Ranking variants of a minibinder against an EthD domain protein

The target was an EthD domain-containing protein from the fungal family Herpotrichiellaceae, and the sequence used may represent one domain of it. Its binding site combined a helical surface with neighboring strands and loops, offering nonpolar side chains, exposed backbone and several charged groups.

Target sequence: MAEASNQADGVSPRNPSHPVTMLAFVTRSEHLSVEEFQKHWVENHGPLVGKFLSSMGVLSYRQFHIDQRNNPLGYDGIVQLEIPSLETWGKISSDKYYQEVIVPDEQKFFQSAKMVILTGQNYSVVEGGQYVLNK

Starting sequence of the 68-residue minibinder: VYVKLDDLLRLFIPDAEEDLGPDDIAELKRFLKELDDKNQGKITEKDMLIAFGAKYREIKKASRARNQ

The predicted pose of the binder on its target:
């Protein structure tokens, strides 16, 4: 609608100093059960990537394990990676550890060809039970 | 899922334009176009994201060197 166009000028536009969030929607490898996928992701992949991502300046890495009891979109999980800028992603994706350790481990448990990626910015409104908008 | 180049550019270019000048954006677009052509339009989003990241870092390093 026309008001959306005018309000896009007054709506919180993309803020260059605000972190970028990448969301990756993932589908488990066909040979894994949901339980096997969830276990590998939490117990093997998480520890494999966590300190590396922290050392690269990642602000947040979260694994969203989709409840399969009601899953109309057919994905098994969502990776949330919050980074200060795309330059951080450049550091990660060009690093040998990412290429030689992380990517091969990903191929053990999810289907890279089915991954769908979005980028955006999170605006926190309530955190830890507190109203925090504008921070 | 195979990604169309234009869809990928929509995903990343707004952030890149806040960080890179127009010549650098043109170089990034040219690189991704050439990569897509080499793969006959059948590159996955994950592989394109990785290639984008590496090229973005290369361009940023070159831009900083020019401005030193």
């Amino acid at each position: 609608m026309a008001e959306a166009s005018n309000q896009a000028d007054g709506v919180s536009p993309r803020n260059p100093s605000h972190p970028v969030t990448m969301l990756a929607f993932v589908t488990r490898s066909e040979h894994l059960s949901v339980e096997e996928f969830q276990k590998h992701w939490v117990e093997n992949h998480g520890p494999l990537v966590g300190k590396f991502l922290s050392s690269m300046g990642v602000l947040s890495y979260r694994q969203f394990h989709i409840d399969q009891r009601n899953n109309p979109l057919g994905y098994d999980g969502i990776v949330q990676l919050e980074i200060p800028s795309l330059e951080t992603w450049g550091k990660i994706s060009s690093d040998k550890y990412y290429q030689e350790v992380i990517v091969p481990d990903e191929q053990k448990f999810f289907q890279s060809a089915k991954m769908v990626i979005l980028t955006g910015q999170n605006y926190s409104v309530v955190e830890g039970g507190q109203y925090v908008l504008n921070k | 899922v195979y990604v169309k180049l234009d869809d990928l550019l929509r995903l990343f270019i707004p952030d890149a334009e806040e960080d890179l000048g127009p010549d650098d954006i043109a170089e990034l677009k040219r690189f991704l176009k050439e990569l897509d052509d080499k793969n006959q339009g059948k590159i996955t989003e994950k592989d394109m994201l990785i290639a984008f990241g590496a090229k973005y870092r290369e361009i940023k390093k070159a831009s900083r060197a020019r401005n030193q």

All structures and binding effects here were computed rather than measured, and they may be mistaken.

In the starting model, helix 3 of the binder supplied most of the interface. Its L49 lay against target M22, W89 and I117, while its K46 and R64 formed salt bridges with target E106 and E87, respectively. Helix 1 of the binder added contacts around target R14 and T119.

The first mutant carried L49F, and its predicted affinity stayed about level with that of the starting design. Like leucine, phenylalanine rested against target M22, W89 and I117, and its backbone kept the hydrogen bond to W89. This nonpolar patch apparently had room for a ring, but neither the added bulk nor new contacts elsewhere brought a clear advantage. The starting design remained the best design so far.

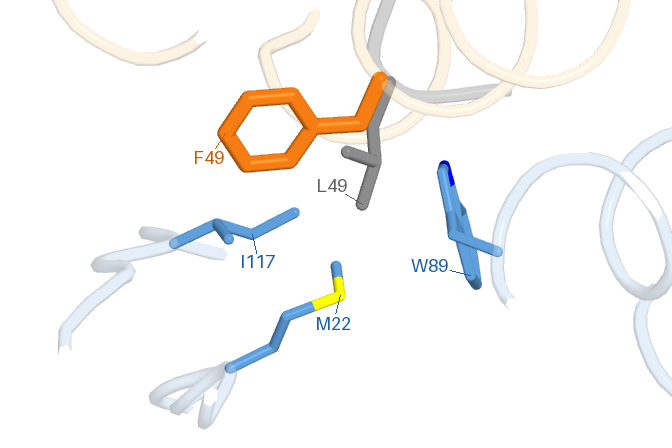
Binder mutation L49F is shown beside target M22, W89 and I117, with the old side chain in gray, the new one in orange and target residues in blue. The close-ups each come from a single predicted structure, whose polar contacts are dashed; some don't hold up in repeat predictions, and the text doesn't count them.

For predicted binding, the double mutation E18I/I50L was detrimental. Binder E18, in helix 1, had touched target P16, and binder I50, in helix 3, had leaned on target Y98. The mutant could not be placed reliably on the target, so its contacts were unknown. Removing the charge at position 18 or moving the side-chain branch at position 50 could have been responsible, and neither mutation was kept.

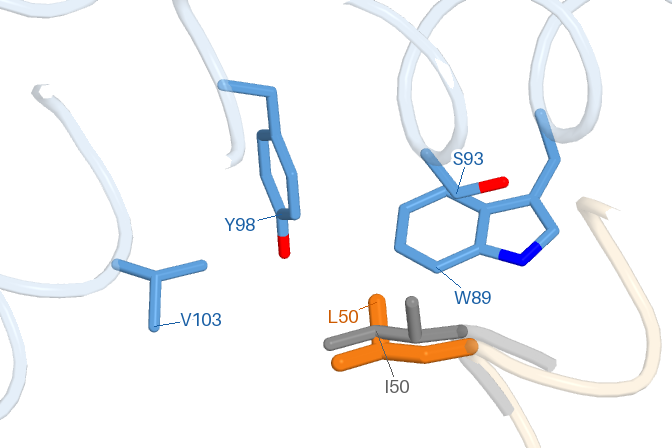
Binder mutation I50L is shown with target W89, S93, Y98 and V103.

Within the binder, the I50S mutation decreased the computed affinity for the target. No dependable model of the complex emerged. Serine is small and polar, so it presumably could not replace the nonpolar surface that isoleucine had presented to the ring of target Y98. Isoleucine was retained.

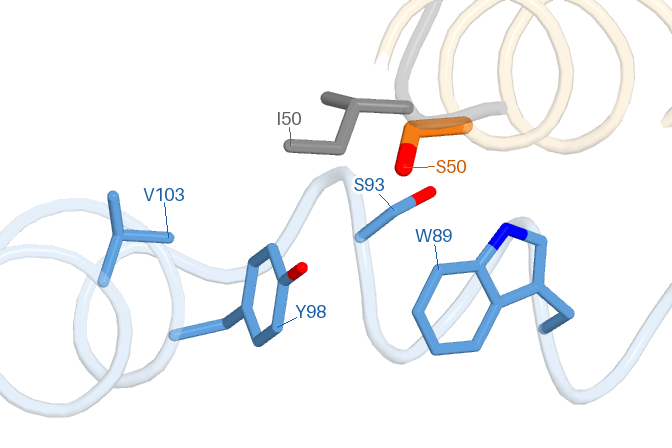
Binder mutation I50S is shown near target W89, S93, Y98 and V103.

The I50Y mutant's affinity was predicted to sink far below that of the best design so far, and it was set aside. Its position on the target was also uncertain. Tyrosine can stack with aromatic neighbors such as target Y98, but its long, rigid side chain may not have fitted the space that isoleucine had occupied.

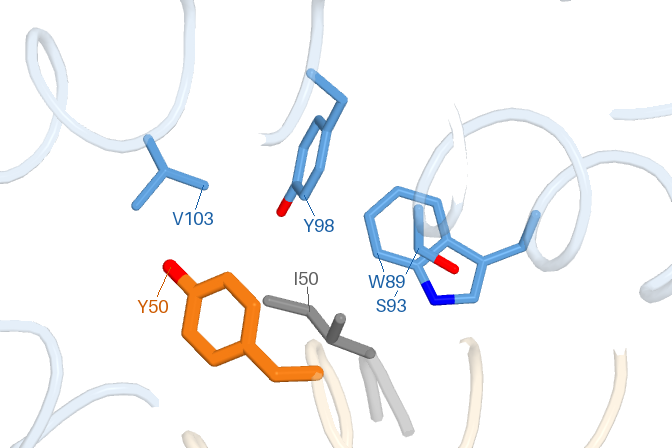
Binder mutation I50Y is shown alongside target W89, S93, Y98 and V103.

As far as modelled binding went, K60L was beneficial. The lysine, in binder helix 3, had only grazed target E87, whereas leucine settled against it. Binder A54 also gained a backbone hydrogen bond to target S93 and contact with target S94. Lysine might seem the natural partner for glutamate, but it had formed no salt bridge in the starting model. Leucine may have helped by covering the glutamate's methylene groups and by favoring a helical backbone. This mutant became the best design so far.

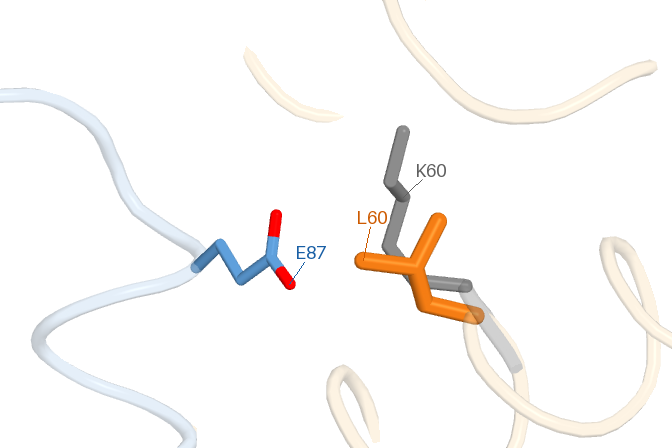
Binder mutation K60L is shown next to target E87.

Made on that new background, A54G sharply decreased the binder's predicted affinity. The alanine in helix 3 had touched target S94 and hydrogen bonded through its backbone to target S93, but the mutant gave no trustworthy arrangement for comparison. Glycine lacks the methyl group and makes a helix more flexible, and either effect could have caused the loss. Alanine stayed.

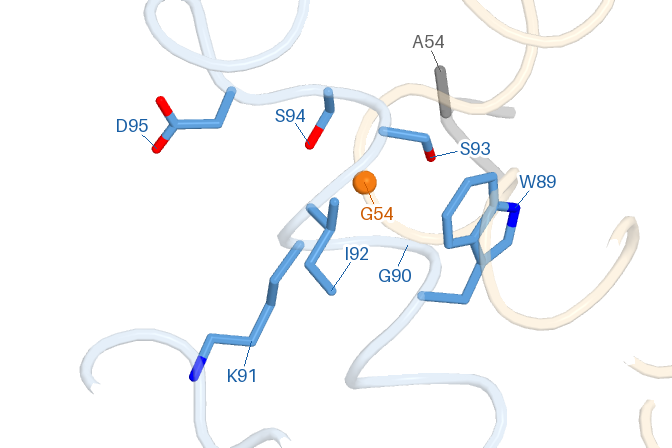
Binder mutation A54G is laid onto the earlier design's pose, with target residues W89 through D95 drawn.

The expected affinity of the I50M/A54S mutant fell below that of the best design so far. Methionine preserved the contact with target Y98 and reached target V103 as well. Serine kept the backbone hydrogen bond to target S93 and added a bond to that residue's backbone, but lost the contact with target S94. These contacts did not readily explain the decline, although ordering a flexible methionine and taking a hydroxyl out of water both carry costs. The pair was dropped.

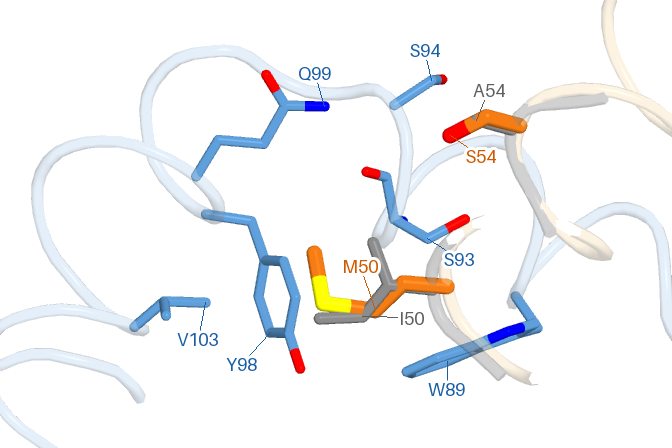
Binder mutations I50M/A54S are shown with target W89, S93, S94, Y98, Q99 and V103.

In terms of predicted binding, G53D was highly detrimental and was not kept. Binder G53, in helix 3, had made only glancing contact with target W89, G90 and S93, and the mutant had no reliable placement. A glycine with little contact can still matter if it lets helices approach closely. Aspartate probably crowded that gap and put a charge where water was scarce.

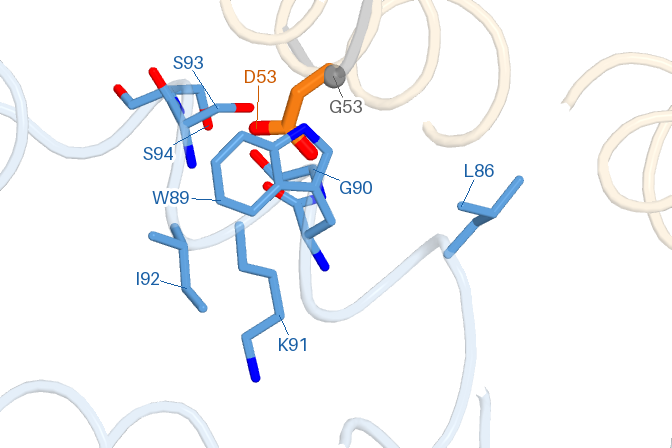
Binder mutation G53D is overlaid on the earlier design's pose, near target residues including W89, G90 and S93.

The Y56K mutation greatly reduced the binder's computed affinity. In the best design so far, this helix 3 tyrosine lay against target L86, while the lysine mutant could not be positioned with confidence. A flexible, charged chain was probably a poor substitute for a broad ring over leucine, even with target E87 nearby. Tyrosine was retained.

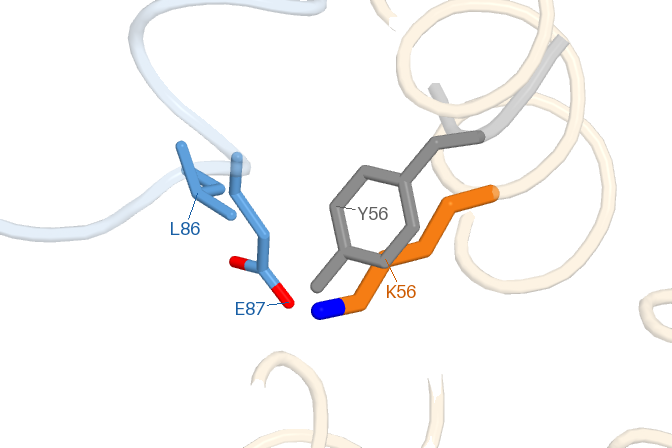
Binder mutation Y56K is shown beside target L86 and E87.

The E45Q/R57Y mutant's predicted affinity rose far above that of the best design so far. Both positions lay in binder helix 3. Glutamine 45 kept the hydrogen bond to the backbone of target I117 and the packing on that residue, but no longer touched target V116. Tyrosine 57 covered target G90 and K91, as arginine had, and extended to E87. Elsewhere, binder K46 gained contact with target I117, and binder I50 with target W89.

A neutral amide may have been easier to bury against the strand than a carboxylate, and tyrosine may have offered a flatter surface while removing a positive charge beside target K91. Because the mutations came together, neither could be given the credit alone. Both joined K60L in the best design so far.

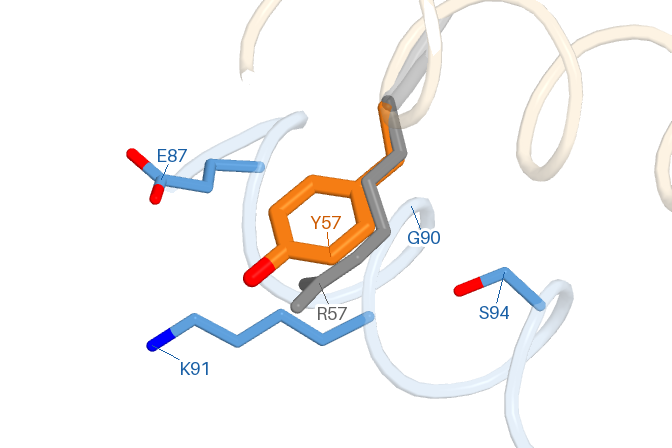
Binder mutation R57Y is shown with target E87, G90, K91 and S94.

For modelled binding to the target, Q45H/L49K was strongly detrimental. Histidine maintained the bond to the backbone of target I117 and touched both V116 and I117. Lysine still reached target M22 and I117 and added a hydrogen bond to T119, but it stopped packing against target W89, although its backbone bond there survived. The recently gained contacts of binder K46 and I50 also disappeared. Burying a charge in a nonpolar patch was a plausible cause, though histidine could have contributed. Neither mutation was carried forward.

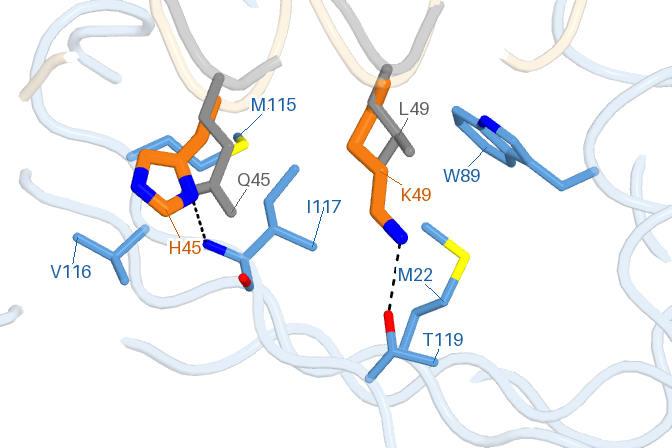
Binder mutations Q45H/L49K are shown among target M22, W89, M115, V116, I117 and T119.

Together, the D15L/Y56F mutations left the binder's expected affinity essentially unaltered. In helix 1, position 15 exchanged a salt bridge with target R14 for nonpolar contact with target V20 and L86. Phenylalanine 56 lay on target L86 as tyrosine had. Binder L11 gained contact with target T119, while binder F12 and A54 lost their packing on target L86 and S94, respectively. Gains and losses may have cancelled, and the best design so far was unchanged.

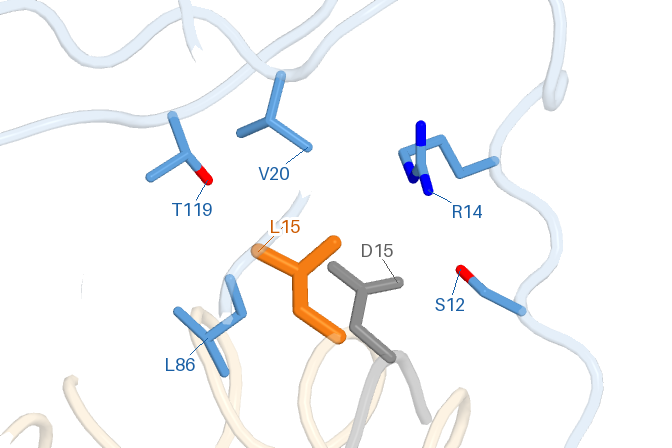
Binder mutation D15L is shown with target S12, R14, V20, L86 and T119.

The computed affinity of the L11Q mutant climbed above that of the best design so far. In that design, the helix 1 leucine had only brushed target R14 and T119. Glutamine formed a hydrogen bond to T119, and binder V1 gained a backbone-to-backbone hydrogen bond with target M115. An amide seemed to suit the threonine hydroxyl better than a loosely packed hydrocarbon did. With L11Q added, this mutant became the best design so far.

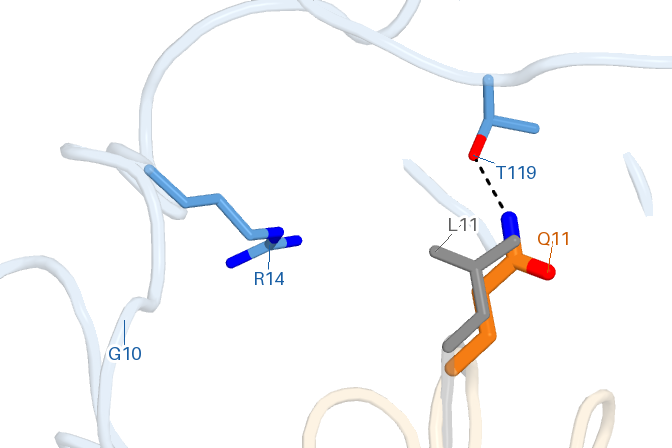
Binder mutation L11Q is shown near target G10, R14 and T119.

Applied alone to this design, Y56F was highly detrimental to predicted binding. The ring shifted its contact from target L86 to E87. Binder F12 and D15 found new contacts, but binder Q11 lost its hydrogen bond to target T119, and binder V1 lost its backbone pairing with target A113 and M115. Removing the hydroxyl thus appeared to change how the binder sat, although the tyrosine had shown no hydrogen bond to the target that would explain why. The mutation had been tolerated alongside binder L11 and L15, so its effect seemed to depend on the background. It was not kept.

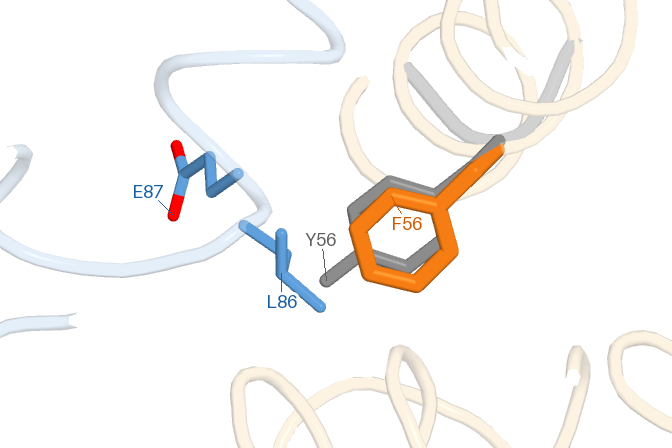
Binder mutation Y56F is shown beside target L86 and E87.

The V1G/Y56F mutations greatly decreased the modelled affinity relative to the best design so far. Valine, in the binder's N-terminal loop, had paired its backbone with target A113 and M115 and touched V116, whereas glycine made no lasting contact. Phenylalanine again moved from target L86 to E87. Despite some new contacts elsewhere, binder F12 parted from target T119 and binder F52 from target L86. Since Y56F alone had already caused a large predicted loss, the cost of V1G remained unclear. Both were discarded.

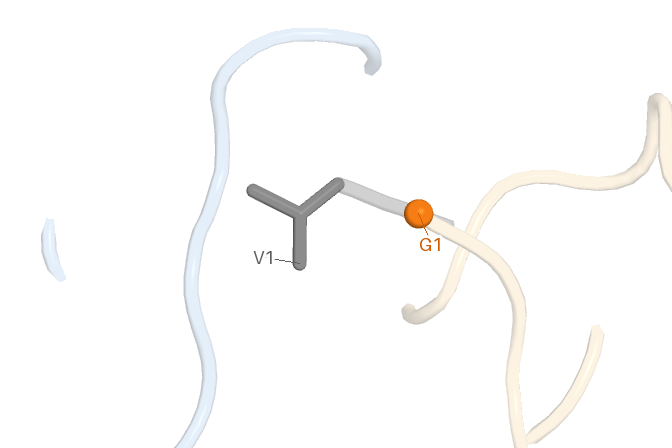
Binder mutation V1G is shown with the old binder laid onto the new pose and no target residue close enough to draw.

With D15L alone, predicted affinity stayed roughly level with that of the best design so far. Leucine gave up the salt bridge to target R14 and instead rested against target R14, V20 and L86, while binder E18 took over the pairing with R14. Binder Q11 switched its hydrogen bond from target T119 to the backbone of I117, binder T44 gained contact with target A113, and binder V1 lost its links to target M115 and V116. The interface apparently traded one arrangement for a comparable one, and aspartate was retained.

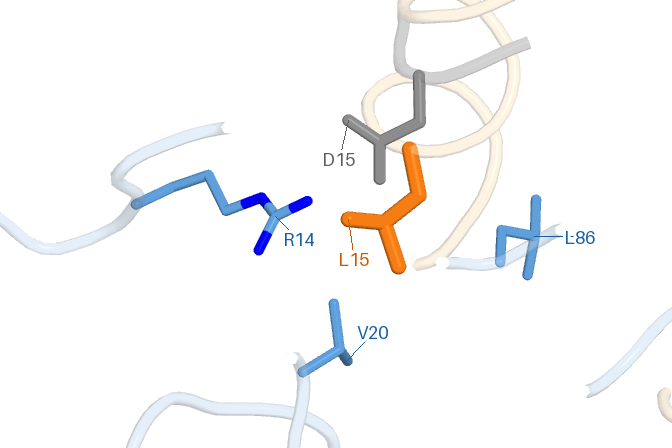
Binder mutation D15L is shown with target R14, V20 and L86.

The best design overall carried L11Q/E45Q/R57Y/K60L. It ranked far above the starting design in predicted binding, and its interface was modelled with confidence.

Final sequence: VYVKLDDLLRQFIPDAEEDLGPDDIAELKRFLKELDDKNQGKITQKDMLIAFGAKYYEILKASRARNQ

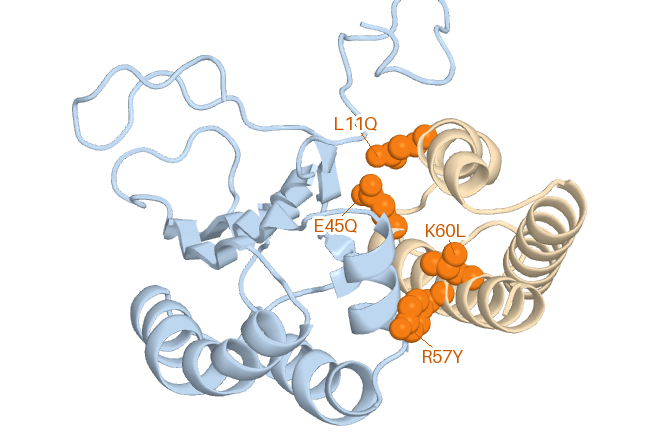
The whole final complex is shown with the target in pale blue, the binder in pale orange and the side chains that differ from the start as orange spheres.

Against this target, the predictions favored a closely fitting helix 3 with a largely nonpolar face. That meant leucine or phenylalanine at binder position 49 against target M22, W89 and I117, isoleucine at 50 against target W89 and Y98, glycine at 53, alanine at 54, and tyrosine at 56 over target L86. They also favored leucine at 60 beside target E87, and glutamine at 45 together with tyrosine at 57. Binder K46 and R64 supplied flanking salt bridges, although neither was varied.

In helix 1, the predictions preferred a hydrogen-bonding glutamine at position 11 near target T119 and accepted either aspartate or leucine at 15. The changes to avoid, on this computed evidence, were aspartate at 53, lysine at 56 and probably at 49, glycine at 54, a small polar or bulky aromatic residue at 50, and removal of the tyrosine hydroxyl at 56 in the final background.